# Side-chain changes in a minibinder against a Nocardia PPM-type phosphatase domain-containing protein

Target sequence: MVSEPPRPRSMSTSRTATIPAERPAARLAPFIPENTLMDLLPPFTIASASLIGARSVNQDAFSWAIHGDPTSTGYLVAAVADGMGSRPGSELVARAAVDAAVTIGAALEYQSDPVHLIHLAGVAVGAFAEYAQRKDIFYAFADGENNPDTTLVVATIGHDREVQIGWIGDSRAYLRITDGRLIPLTHDHNLGHIGHPHVLTRTLRHLDEGPEHAAWHPSRRREFTPRQILLTTDGIHDVLTDEVIAYALSTARTPGRAVAWLTQWAVRAAGTHADNATAVLITIADNLSGSPAPRTRLPRVDCRGPRTNW

Starting binder sequence: MKITDEHIKLFIKFYVPIALAFFKRDDDEDDDDDDSDDNRKRRLRRLYKLFLEFLEDNFDEKLK

All structures and binding effects here are computed, not measured, and may be mistaken.

## Round 1: I8M+L44K+L47Y

I8M+L44K+L47Y on the binder: predicted binding is far down against the starting design, which remains the parent sequence. Binder Ile8 originally rests against target Leu92, Arg95, Ala96 and Phe128, and both leucines meet target Val123. The variant cannot be placed reliably, so its contacts are unknown. A charge and a bulky ring may suit that nonpolar valine poorly.

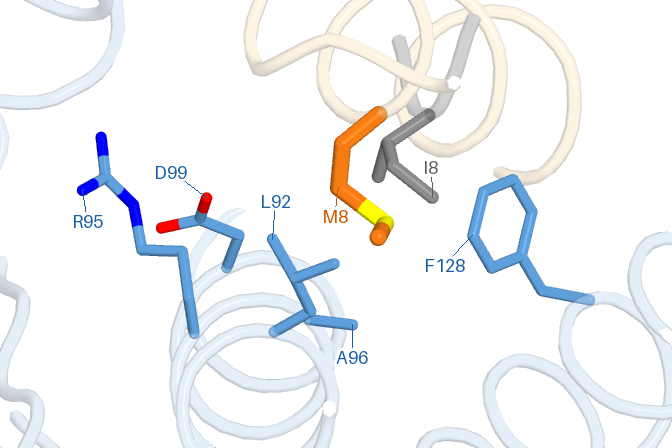
I8M, with the old side chain gray, the new one orange, and target Leu92, Arg95, Ala96 and Phe128 blue. In every panel, a dashed line is a polar contact in that particular model; only those that persist from model to model count as bonds in the text.

## Round 2: I3F+L55N+E56D

Flag on I3F+L55N+E56D: a large predicted affinity loss, so the parent sequence stands. In the parent, Ile3 nestles among target Leu92, Phe128 and Ile137, Leu55 covers target Ala127 and Tyr131, and Glu56 forms a salt bridge with target Arg134. No dependable complex emerges for the variant. Crowding at position 3 or lost nonpolar surface at 55 could be responsible.

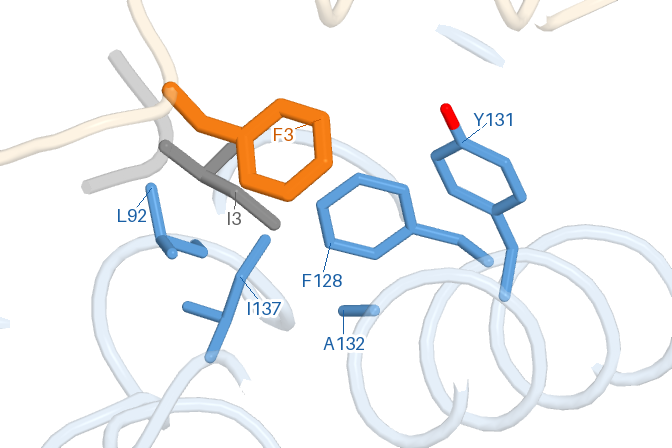
I3F beside target Leu92, Phe128 and Ile137.

## Round 3: Y15H+L47I+F59W

Y15H+L47I+F59W makes predicted binding much weaker and is dropped. Binder Tyr15 lies against target Ala100, Ile104, Leu120, Val123 and Ala124, hydrogen-bonding to the Leu120 backbone. The smaller, more polar histidine probably fills this site less well. However, the new geometry is uncertain, and the other changes alter residues touching target Val123 and Tyr131.

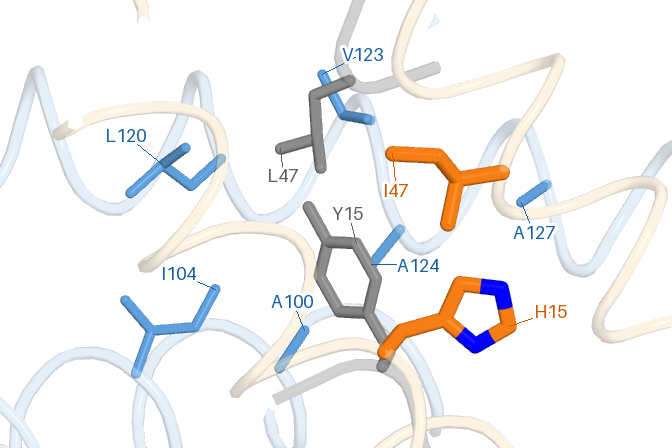
Y15H+L47I with target Ile104, Leu120, Val123 and Ala124.

## Round 4: F23V+L55N+E56D

With F23V+L55N+E56D on the binder, predicted binding is down, and the parent sequence is retained. Binder Val23 keeps the contact with target His116 and adds Leu120, while Asp56 preserves the bridge to target Arg134. Binder Asn55, however, leaves target Ala127 and only grazes Tyr131, which also loses binder Leu52. Thinner nonpolar packing along the binder's second helix is a plausible cause.

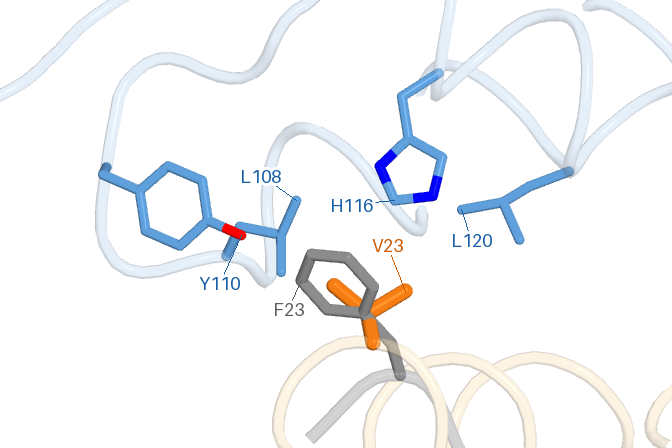
F23V near target Leu108, His116 and Leu120.

## Round 5: I3V+Y15F+F23R

I3V+Y15F+F23R is flagged for a large predicted affinity loss and is discarded. Binder Phe15 lacks the hydroxyl that can bond to the target's Leu120 backbone, Val3 offers less nonpolar surface, and Arg23 puts a charge where a ring met target His116. With no trustworthy arrangement of the chains, these possible costs remain conjecture.

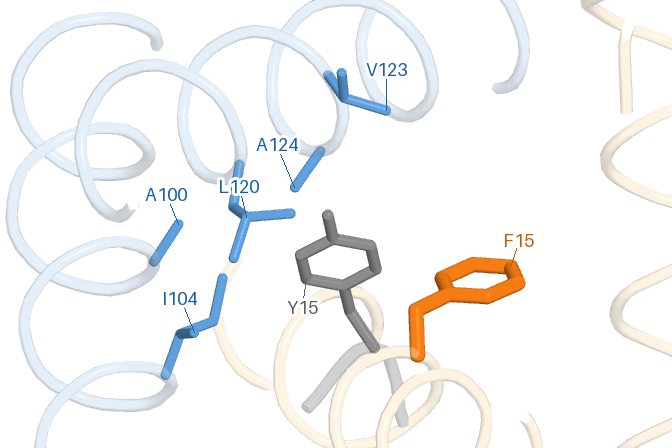
Y15F among target Ala100, Ile104, Leu120, Val123 and Ala124.

## Round 6: V16I+K41L

V16I+K41L makes modelled binding much weaker, leaving the parent sequence in place. Binder Val16 sits against target Thr103 and Ile104, whereas Lys41 has no consistent partner. The variant finds no convincing placement. Space at position 16 may be tight, but the old contacts do not explain so large a loss.

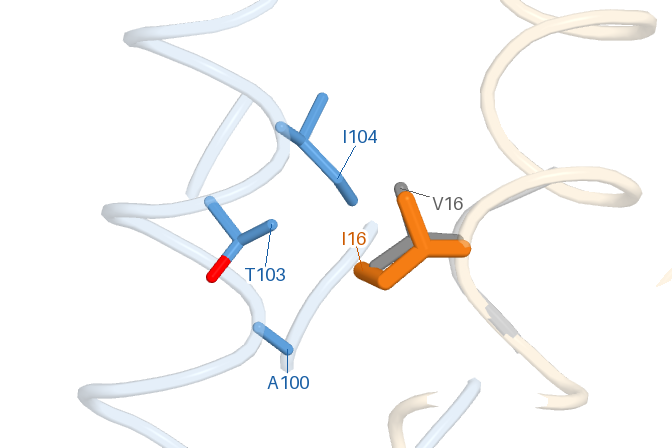
V16I facing target Ala100, Thr103 and Ile104.

## Round 7: F23M+Y48T

F23M+Y48T on the binder: predicted binding is up, and this becomes the parent sequence. Where binder Phe23 met only target His116, methionine also reaches Leu108 and Leu120. Binder Thr48 keeps target Ala127 but gives up Gly126 and the hydrogen bond to Glu130, while binder Glu56 gains contact with target Tyr131. A flexible nonpolar chain fitting against the leucines may outweigh those losses, though neither change is tested alone.

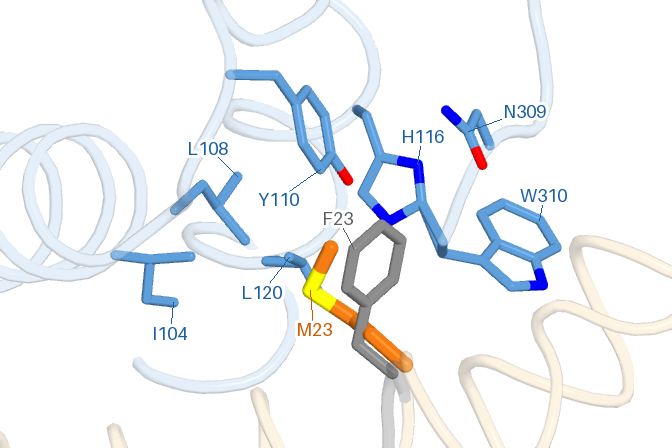
F23M with target Leu108, His116 and Leu120.

## Round 8: K2L+F11E+L47I

Flag on K2L+F11E+L47I: a steep fall in expected affinity, so nothing carries forward. In the parent, Phe11 leans on target Phe128 and Tyr131, Leu47 touches target Val123, and Lys2 has no lasting contact. The variant's position is unresolved, but burying a carboxylate against aromatic rings would probably be costly.

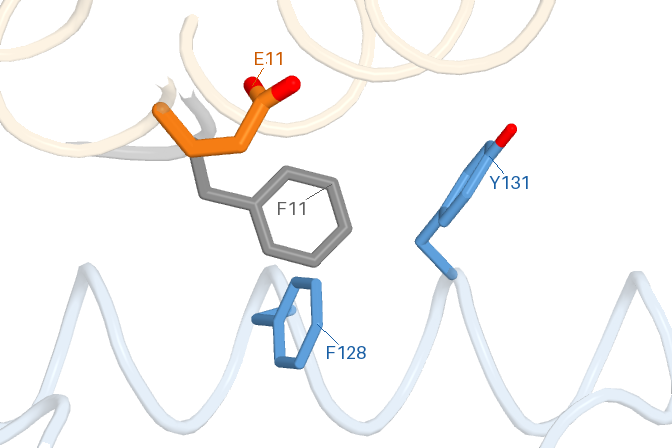
F11E beside target Phe128 and Tyr131.

## Round 9: R40I+K41R+L55V

R40I+K41R+L55V makes predicted binding far weaker and is set aside. Binder Arg40 hydrogen-bonds to target His119 and lies against Trp310, and isoleucine keeps neither contact. Binder position 41 trades a glancing contact with target Asp208 for equally faint ones with Arg307 and Thr308. Binder Val55 still meets target Tyr131, and Leu52 gains target Ala127. Losing Arg40 is the most visible cost, although β-branched replacements may also destabilize the helix.

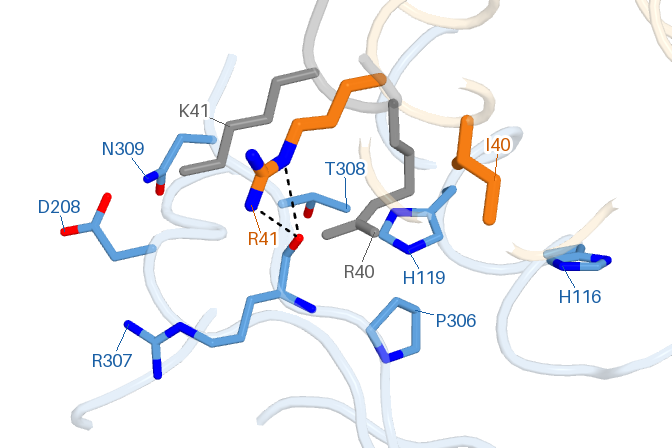
R40I+K41R near target His119, Asp208, Arg307 and Thr308.

## Round 10: Y15F+L47F+L52F

With Y15F+L47F+L52F on the binder, computed binding is far down against the parent sequence, which stays. The binder again loses its Tyr15 hydroxyl, while rings replace Leu47, beside target Val123, and Leu52, beside target Glu130, Tyr131 and Arg134. A missing hydrogen bond and crowding are both plausible, but no reliable structure distinguishes them.

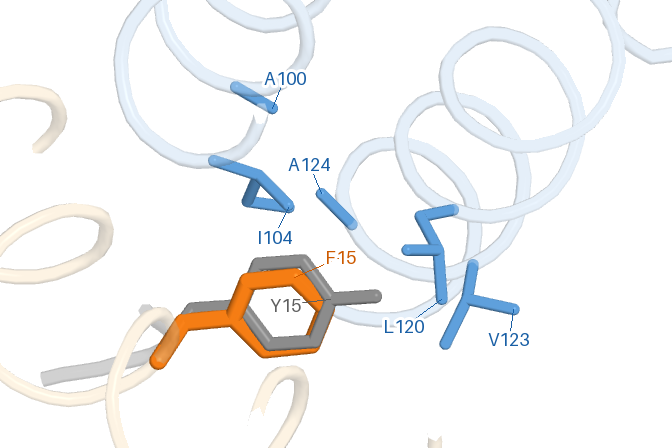
Y15F with target Ile104, Leu120, Val123 and Ala124.

## Round 11: D5L+F11V+D60T

D5L+F11V+D60T is flagged for a predicted affinity gain, and all three changes enter the parent sequence. Binder Asp5 only brushed target Leu92, whereas leucine settles against Arg95, presumably along its aliphatic stem. Binder Val11 retains target Phe128 but loses Tyr131. Binder Thr60 gives up a salt bridge with target Lys135, keeps a hydrogen bond to Tyr131 and adds another through its own backbone. The benefit may come from either end of the binder.

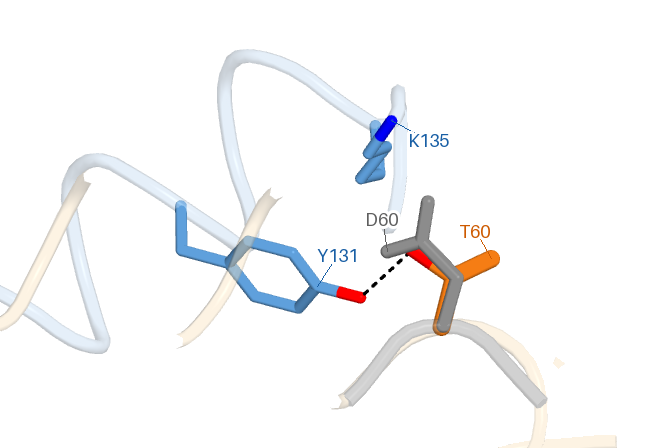
D60T beside target Tyr131 and Lys135.

## Round 12: L5F+V11M+T48Y

L5F+V11M+T48Y makes predicted binding stronger and becomes the parent sequence. Binder Phe5 spreads across target Glu91, Leu92 and Arg95, and Met11 stays on target Phe128. The restored binder Tyr48 covers target Val123, Gly126, Ala127 and Glu130, hydrogen-bonding to Glu130 and the Gly126 backbone. Broader aromatic coverage probably helps, which suggests that round 7 may have improved despite losing this tyrosine.

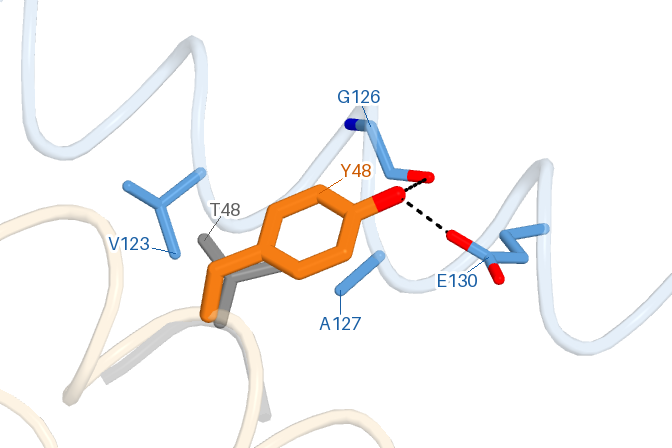
T48Y against target Val123, Gly126, Ala127 and Glu130.

## Round 13: I3V+Y15F+E56M

I3V+Y15F+E56M on the binder: predicted binding is sharply down, and the parent sequence holds. Binder Ile3 now also touches target Tyr139 and pairs backbone to backbone with Phe138. The changes shorten that isoleucine, remove the Tyr15 hydroxyl and eliminate the charge facing target Arg134. No credible complex results, as with every replacement of Tyr15 so far, although each comes with other changes.

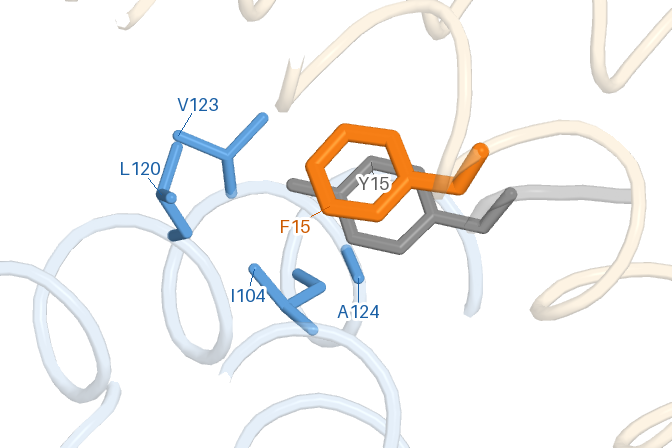
Y15F facing target Ile104, Leu120, Val123 and Ala124.

## Round 14: I12V+E56M+T60P

Flag on I12V+E56M+T60P: predicted affinity is about the same, and the changes are not adopted. Binder Val12 keeps target Asp99 but loses Ala96 and Ala100. Binder Pro60 forfeits the hydrogen bonds to target Tyr131, which also loses binder Leu63. Binder Met56 exchanges the salt bridge for packing against target Tyr131, Arg134 and Lys135, perhaps compensating. E56M therefore seems an unlikely sole cause of the loss in round 13.

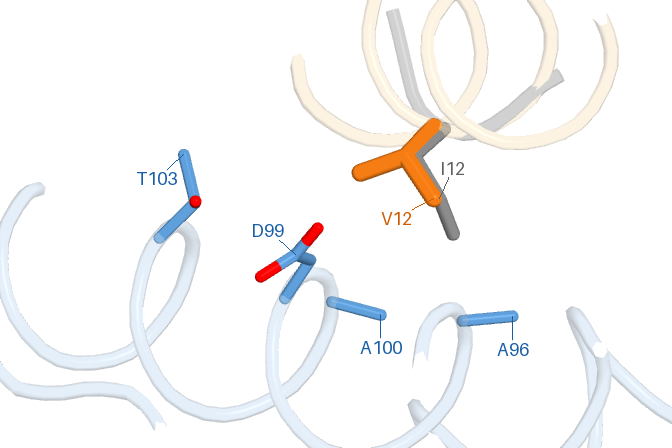
I12V near target Ala96, Asp99, Ala100 and Thr103.

## What this target wants from a binder

The best design comes from round 12. It differs from the start by D5F+F11M+F23M+D60T and is predicted to bind far better.

Final binder sequence: MKITFEHIKLMIKFYVPIALAFMKRDDDEDDDDDDSDDNRKRRLRRLYKLFLEFLEDNFTEKLK

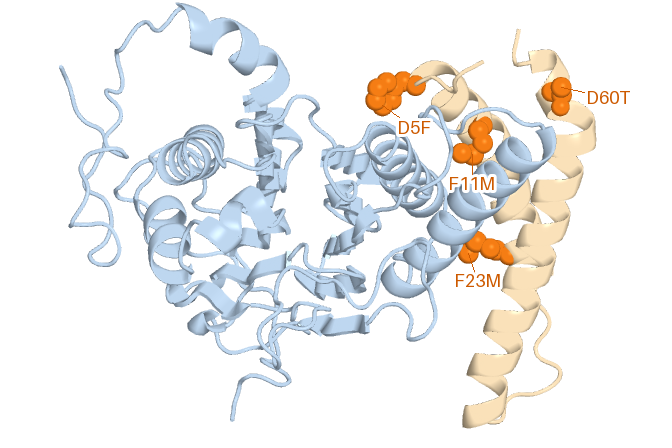
The final complex, with the target pale blue, the binder pale orange, and side chains that differ from the start as orange spheres.

The predictions favor two binder helices presenting a mostly nonpolar face. On the first helix and its preceding loop, that means isoleucines at 3 and 8 by target Leu92 and Phe128, a large hydrophobe at 5 over target Arg95, and a nonpolar residue at 11. Further along, they favor tyrosine at 15, bonded to the target's Leu120 backbone, and flexible methionine at 23 against target Leu108 and Leu120.

On the second helix, they favor leucines at 44 and 47 by target Val123, tyrosine at 48 reaching target Glu130, and leucines at 52 and 55 with Phe59 and a hydrogen-bonding Thr60 around target Tyr131. The salt bridges at binder positions 56 and 60 appear replaceable.

The predictions discourage replacing binder Tyr15, placing charges at 11, 23 or 44, shrinking Leu55, and reshaping Ile3, Val16 or Leu47. Because every round combines changes, each preference remains an inference.